A tyrosine on one helix of the target, a bacterial TusA family sulfurtransferase, sits among several loops and strands of the starting binder, a nanobody. Every structure here is computed, and each outcome reflects a prediction about the modelled interface rather than a measurement.

Target sequence: MTGPSAPAAVLDNRSAPCAIGLIRAAERVRALAPGQELEVLSRDRFAPYEVPLWAERDGHALLAQERTGLWPRRYWRFRIRRG

Starting nanobody: QVQLQESGGGLVQAGGSLRLSCAASGNILSIRHMGWYRQAPGKERELVAGIDSDGDTVYADSVKGRFTISRDNAKNTVYLQMNSLKPEDTAVYYCAVVGRSRSSGGRWRMYWGQGTQVTVSS

Backbone model:
Amino acid sequence: MTGPSAPAAVLDNRSAPCAIGLIRAAERVRALAPGQELEVLSRDRFAPYEVPLWAERDGHALLAQERTGLWPRRYWRFRIRRG
Amino acid sequence: QVQLQESGGGLVQAGGSLRLSCAASGNILSIRHMGWYRQAPGKERELVAGIDSDGDTVYADSVKGRFTISRDNAKNTVYLQMNSLKPEDTAVYYCAVVGRSRSSGGRWRMYWGQGTQVTVSS
Repeated sequence: MTGPSAPAAVLDNRSAPCAIGLIRAAERVRALAPGQELEVLSRDRFAPYEVPLWAERDGHALLAQERTGLWPRRYWRFRIRRG
Repeated sequence: QVQLQESGGGLVQAGGSLRLSCAASGNILSIRHMGWYRQAPGKERELVAGIDSDGDTVYADSVKGRFTISRDNAKNTVYLQMNSLKPEDTAVYYCAVVGRSRSSGGRWRMYWGQGTQVTVSS
């Protein structure tokens, strides 16, 4: 059994509002090479709508989106491939 | 292929109402989030309202109290009821979903509709 590839970076935005989290994600993804993957963690209610929009607008690919963690501390996990 | 079909746009007087509909079809494995976005000329596309598979909703501050998003999970359809419309609501409104399909290899993707024009005259 093979596991998923590890991302090049993980950005933990679980304590940040979505707007600040997106600024951090844009800065972090710029430090990656094209094709490298960023994992973004968030609890913000807007993240499932704003992270995919941001990724597409800036030319990145949304590879995965899932809600994870244990109740009541669930969060969103996104996997973004830099374009 | 996942396809989104929007309807319900048009020209309306300020203070009026419109209802947008968007049906998702094609080789859909699952849809987690559905939303409405809008883009006015010269502006970036922005989130208007979103709804998840459990019915939880979010709204942009500029539309709270005036717009209501809803969905029919059996029909993979999302609606946007727009009341008390203002000229600044004039934009192309796009339906979008975050979902998985056979054509995406089971990966989560954002799929967009073609857009429908909403014009609010004073």

Numbering runs sequentially along each chain, without an antibody scheme. That tyrosine is target Tyr49, and the site extends along its helix to Arg57, over a loop carrying Arg45 and Phe46, and onto neighbouring strands. Each mutant carries swaps in the binder and is compared with the incumbent, the best design so far.

Q: What would you expect from alanine in place of Gly50 and serine in place of Asp52, both in CDR2?

A: Expect much weaker predicted binding, so the starting design stays. Gly50 originally grazes target Tyr49, and the backbone of Asp52 hydrogen-bonds to it. The mutant has no reliable modelled pose. Even a methyl group might crowd the tyrosine, but this pair cannot separate the swaps.

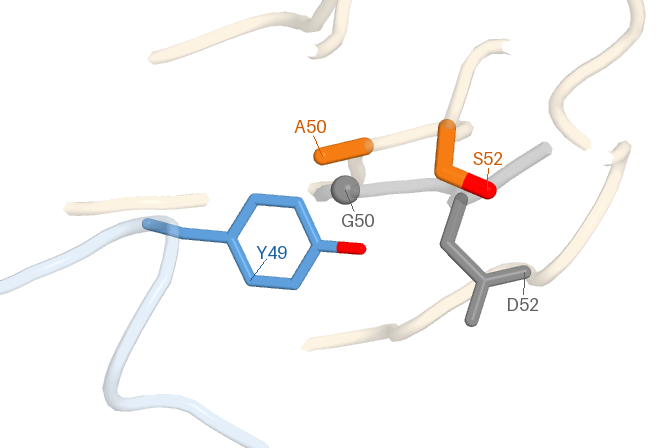
Alanine in place of Gly50 and serine in place of Asp52 near target Tyr49, with old side chains gray, new ones orange and target residues blue. The close-ups each come from a single predicted structure, whose polar contacts are dashed; the description keeps to bonds found in a majority of the models.

Q: Are glutamate in place of Met34 (CDR1) and isoleucine in place of Arg107 (CDR3) likely to harm binding?

A: No, they are predicted to help, and both carry forward. Arg107 lies against target Leu63, close to the like charge of target Arg81. Isoleucine keeps the leucine contact and plausibly relieves repulsion, while position 34 skims target Tyr49 either way. Binder Trp108 gains a backbone hydrogen bond with target Leu62, though binder His33 loses its bond to target Gln65.

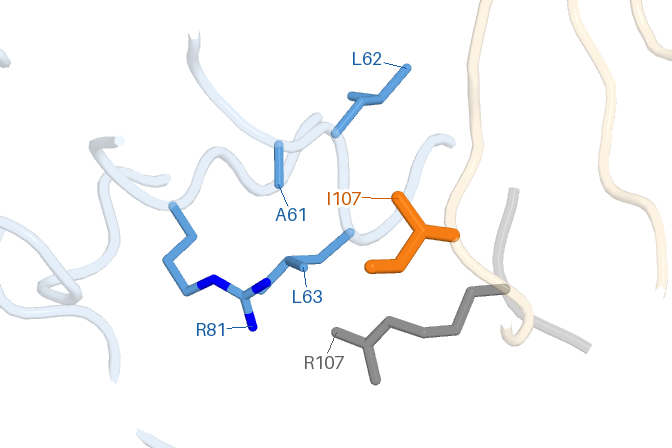
Isoleucine in place of Arg107, with target Ala61, Leu62, Leu63 and Arg81.

Q: Do tryptophan in place of His33 (CDR1) and isoleucine in place of Met110 (CDR3) make the binder stick better?

A: No, predicted binding is far worse, and the incumbent stands. His33 nestles against target Pro48, Tyr49 and Trp76. Tryptophan adds a hydrogen bond to the Pro48 backbone but leaves Trp76. Met110 rests on target Pro52 and Leu53, whereas the shorter, branched isoleucine only brushes Pro52 and Glu56. Binder Asp52 also loses its backbone bond to Tyr49.

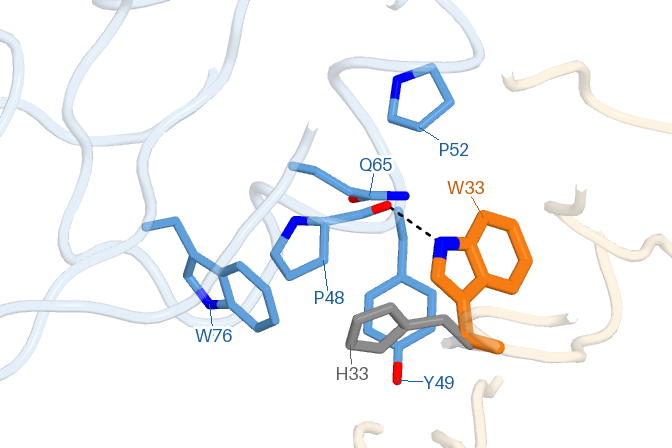
Tryptophan in place of His33, with target Pro48, Tyr49, Pro52, Gln65 and Trp76.

Q: Do aspartate in place of Val58 and arginine in place of Tyr59, both in CDR2, leave binding intact?

A: No, they impair modelled binding and are dropped. Val58 lies against target Arg45, Phe46 and Tyr49. Aspartate forms a salt bridge with Arg45, as does binder Asp61, but gives up the aromatic rings. Position 59 stays peripheral, and binder Asp52 loses its bond to Tyr49. Exposed salt bridges may be poor compensation for nonpolar packing.

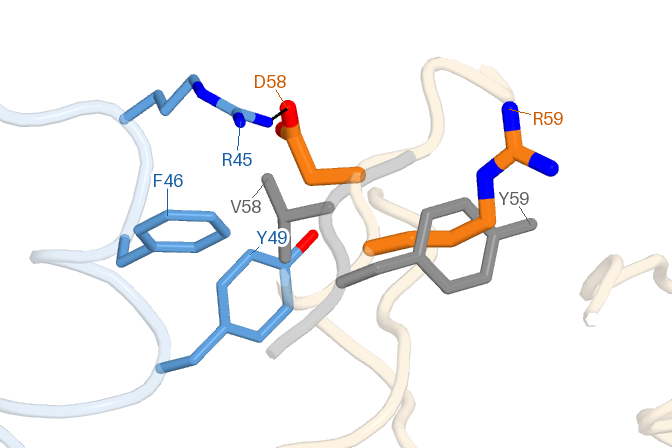
Aspartate in place of Val58 and arginine in place of Tyr59, with target Arg45, Phe46 and Tyr49.

Q: What should happen with methionine in place of Gly50 and threonine in place of Asp52?

A: Expect far weaker computed binding, with no change of incumbent. Both original residues meet target Tyr49, but the mutant yields no dependable pose from which to read new contacts. A long side chain may not fit where glycine has none, although threonine could contribute too.

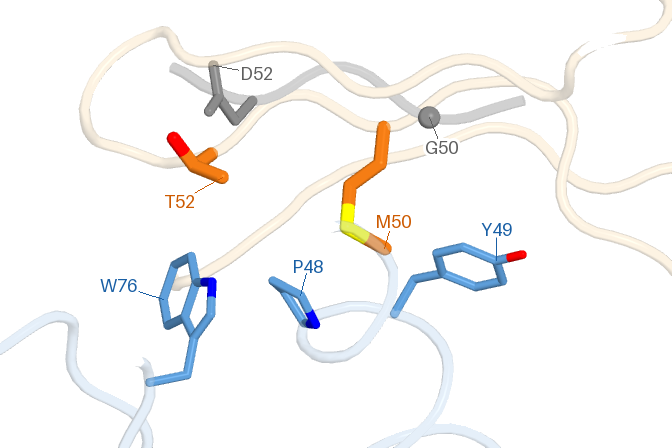
Methionine in place of Gly50 and threonine in place of Asp52, with target Pro48, Tyr49 and Trp76.

Q: Are alanine in place of Gly50 and glycine in place of Asp56 (CDR2) likely to be harmful?

A: Yes, predicted binding falls sharply, and neither is kept. Alanine presses on target Tyr49, while position 56 loses its faint contact with it. The backbones of binder Ile51 and Asp52 both lose their hydrogen bonds to that tyrosine, and binder His33 leaves target Trp76. Binding suffers here even with Asp52 retained, which suggests that the added methyl displaces the tyrosine from CDR2.

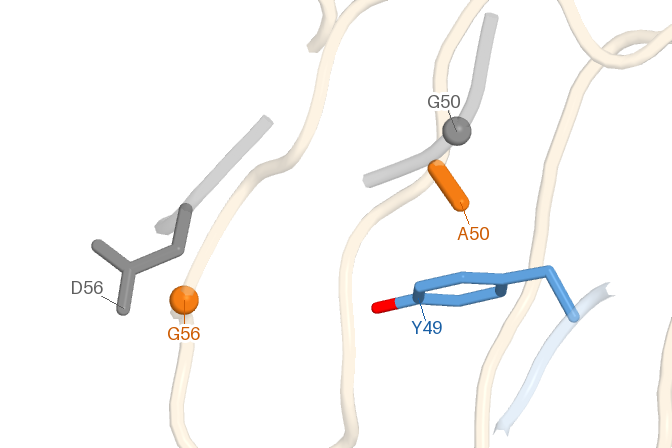
Alanine in place of Gly50 and glycine in place of Asp56, with target Tyr49.

Q: Do valine in place of Tyr59 and glutamate in place of Ser101 (CDR3) strengthen the binder's hold?

A: Yes, predicted binding improves, and this mutant becomes the incumbent. Tyr59 only skims target Phe46, and valine is similarly marginal beside target Arg45 and Phe46. Position 101 has no lasting target contact before or after. The contacts do not explain the gain.

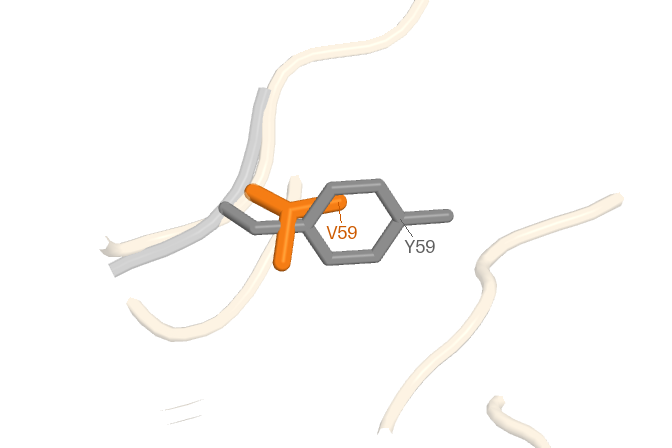
Valine in place of Tyr59, with no target residue near enough to draw.

Q: Does binding survive glutamate in place of Val59 and tryptophan in place of Met110?

A: It is predicted to weaken greatly, so the incumbent remains. Position 59 stays at the fringe, by target Phe46. Tryptophan keeps methionine's contact with target Pro52 and reaches Tyr49 and Glu56, but abandons Leu53, while binder Trp108 comes off target Gln65. Isoleucine also lost Leu53, so flexible methionine may fit this spot best, though neither replacement is tested alone.

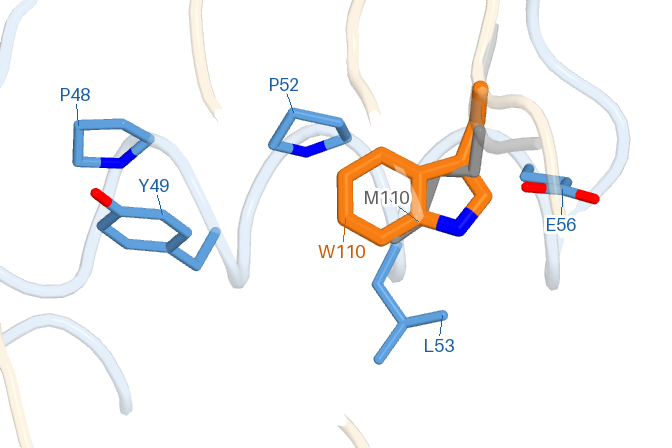
Tryptophan in place of Met110, with target Pro48, Tyr49, Pro52, Leu53 and Glu56.

Q: What would you expect from valine in place of Glu34 and phenylalanine in place of Asp52?

A: Expect roughly unchanged predicted binding, leaving the incumbent in place. Position 34 still grazes target Tyr49. Phenylalanine trades the backbone bond to Tyr49 for packing on target Pro48 and Trp76. Binder His33 leaves Trp76 and bonds to the Pro48 backbone, and binder Asp56 pairs with target Arg45. The gains and losses seem to cancel.

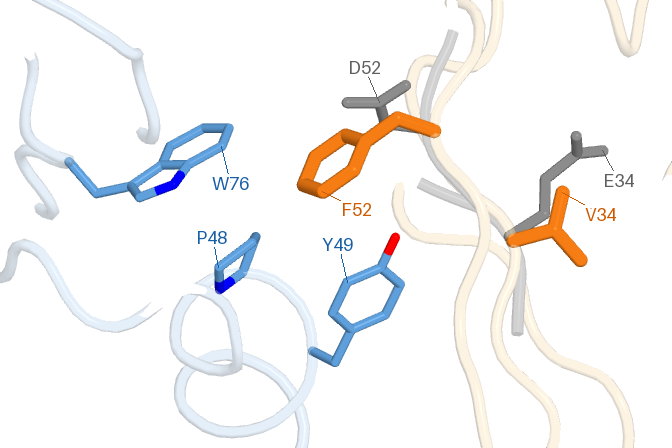
Phenylalanine in place of Asp52 and valine in place of Glu34, with target Pro48, Tyr49 and Trp76.

Q: Are methionine in place of Val98 (CDR3) and valine in place of Ile107 likely to hurt binding?

A: Yes, the prediction is worse, and both are discarded. Methionine extends from valine's contact on target Pro52 to Leu62, but the smaller Val107 loosens isoleucine's grip on target Ala61 and Leu63. Binder Tyr37 loses its hydrogen bond to the target Tyr49 backbone, and binder His33 and Trp108 shed packing. Extra length at 98 or lost bulk at 107 could be responsible.

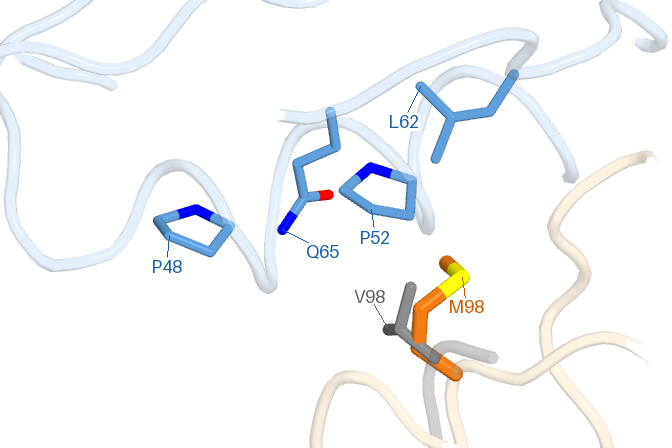
Methionine in place of Val98, with target Pro48, Pro52, Leu62 and Gln65.

Q: Do histidine in place of Arg32 (CDR1) and asparagine in place of Asp52 make the binder stick better?

A: No, modelled binding stays about where it was, as does the incumbent. Histidine gives up arginine's contact with target Gln65, while asparagine preserves the backbone bond to target Tyr49. Neither that arginine contact nor the charge at 52 appears essential.

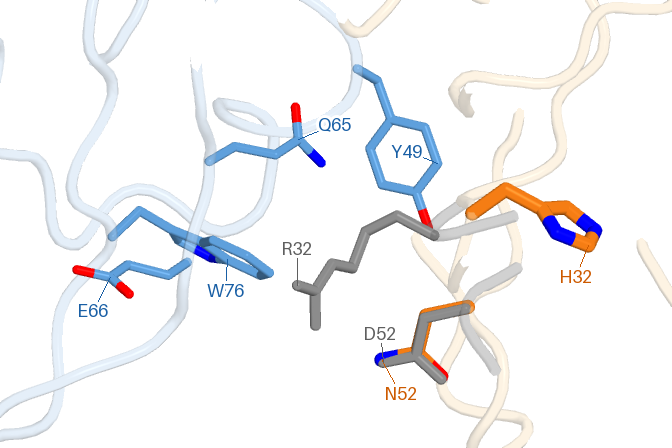
Histidine in place of Arg32 and asparagine in place of Asp52, with target Tyr49, Gln65, Glu66 and Trp76.

Q: Do threonine in place of Arg32 and tyrosine in place of Ile51 (CDR2) leave binding intact?

A: Yes, predicted binding is essentially untouched, and the incumbent holds. Threonine replaces packing on target Gln65 with a hydrogen bond to it. Position 51 still bonds to target Tyr49 through its backbone, which may be why such a different side chain is tolerated.

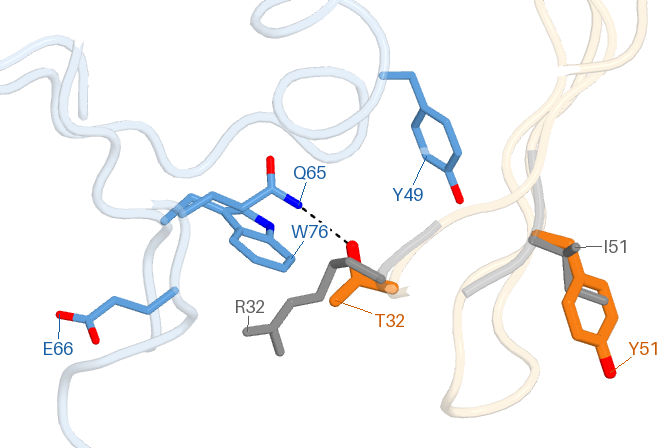
Threonine in place of Arg32 and tyrosine in place of Ile51, with target Tyr49, Gln65, Glu66 and Trp76.

Q: What follows from aspartate in place of Gly50 and glutamate in place of Gly106 (CDR3)?

A: Expect much weaker computed binding, so neither swap is adopted. The glycines lightly touch target Tyr49 and Leu63 respectively, and the mutant finds no trustworthy pose. Aspartate would bring both bulk and charge against the tyrosine, although harm from the glutamate cannot be excluded.

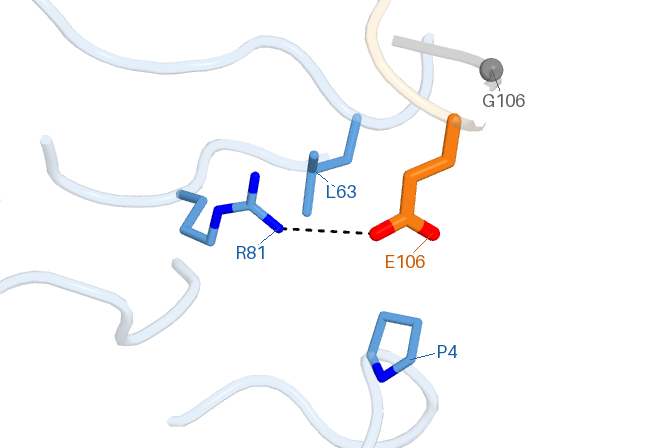
Glutamate in place of Gly106, with target Pro4, Leu63 and Arg81.

Q: Are histidine in place of Thr57 (CDR2) and asparagine in place of Gly106 likely to be harmful?

A: No, they are predicted to be neutral, and the incumbent continues. Position 57 goes from slight contact with target Arg45 to a backbone hydrogen bond with it. Asparagine skims target Leu62 as well as glycine's neighbour, Leu63. This glycine, at least, seems replaceable.

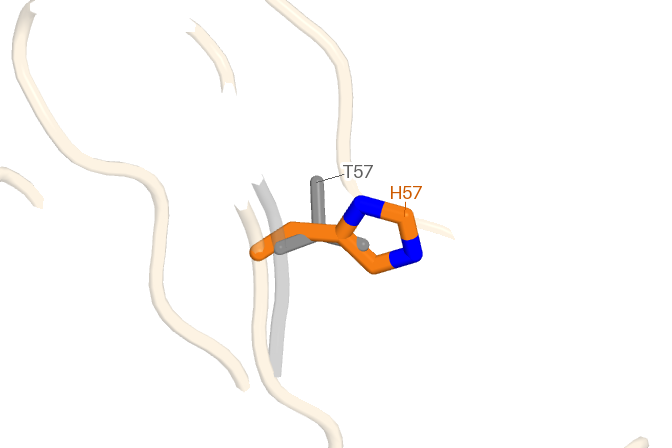
Histidine in place of Thr57, with no target residue close enough to show.

Q: Do leucine in place of Gly50 and asparagine in place of Val98 tighten binding?

A: No, predicted binding is far poorer, and the incumbent stays. No convincing pose emerges. Leucine probably crowds target Tyr49, which glycine just touches, and polar asparagine may be a poor substitute for valine against the nonpolar ring of target Pro52.

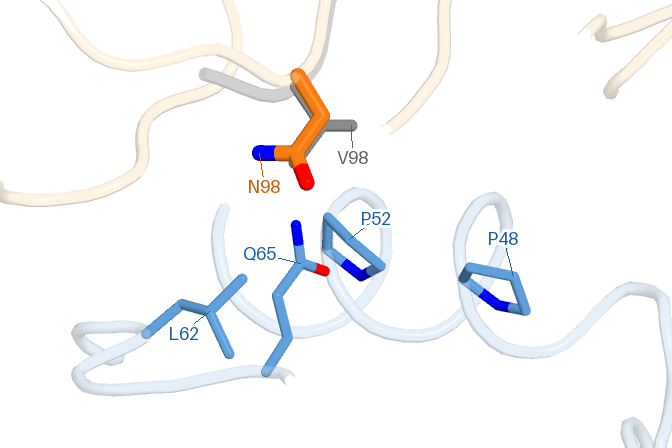
Asparagine in place of Val98, laid onto the earlier design's pose, with target Pro48, Pro52, Leu62 and Gln65.

Q: Do isoleucine in place of Val98 and aspartate in place of Arg102 (CDR3) leave binding intact?

A: Yes, and they are predicted to improve it, so both are kept. Isoleucine rests on target Pro52 as valine does, keeping the branched shape while adding a carbon. Position 102 makes no sustained target contact with either charge. A snugger fit is plausible, but the contacts do not show which swap helps.

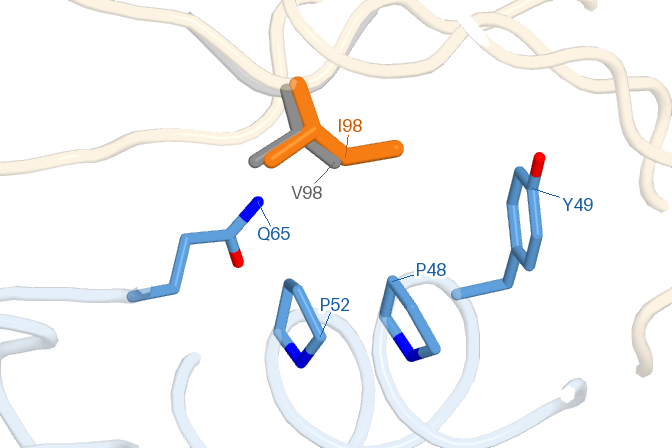
Isoleucine in place of Val98, with target Pro48, Tyr49, Pro52 and Gln65.

This last mutant is the overall best, with a confidently modelled interface and far better predicted binding than the start. It carries Glu34, Val59, Ile98, Glu101, Asp102 and Ile107.

Final nanobody: QVQLQESGGGLVQAGGSLRLSCAASGNILSIRHEGWYRQAPGKERELVAGIDSDGDTVVADSVKGRFTISRDNAKNTVYLQMNSLKPEDTAVYYCAVIGREDSSGGIWRMYWGQGTQVTVSS

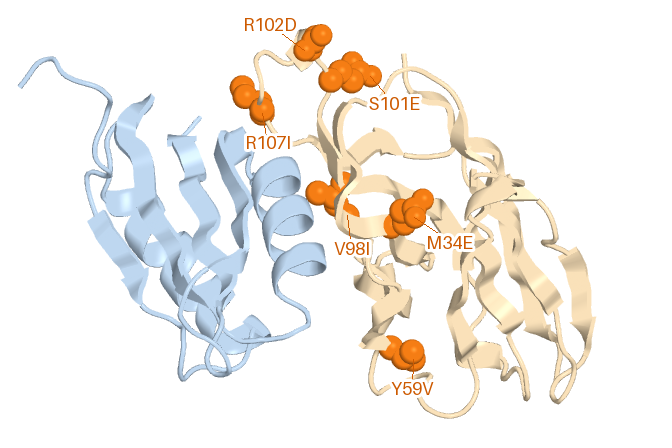
The whole final complex, with the target pale blue, the binder pale orange and side chains that differ from the start as orange spheres.

The predictions favor, above all, room for target Tyr49. Every mutant that replaces binder Gly50 fares far worse, whatever its other swap. Glycine there appears to let the backbone at 51 and 52 bond to the tyrosine, while the side chains at those positions, and at 32 and 57, have some freedom.

Around this centre, the predictions favor binder His33 against target Pro48 and Trp76, and nonpolar Leu47 and Val58 against target Phe46 and Tyr49. Along the target's helix, they favor a branched nonpolar residue at binder 98 on Pro52 and methionine at 110 across Pro52 and Leu53. The binder's framework contributes too: Tyr37 bonds to the target Tyr49 backbone, Trp112 meets target Leu53 and Glu56, and Glu44 pairs with target Arg57. On the target's strand, binder Trp108 lies along Leu62, Ala64 and Gln65, and isoleucine suits binder 107 beside Leu63.

Since all swaps come in pairs, the cautions are inferences: avoid any side chain at binder 50, tryptophan at 33 or 110, positive charge near target Arg81, and trading the nonpolar packing at binder 58 for a salt bridge.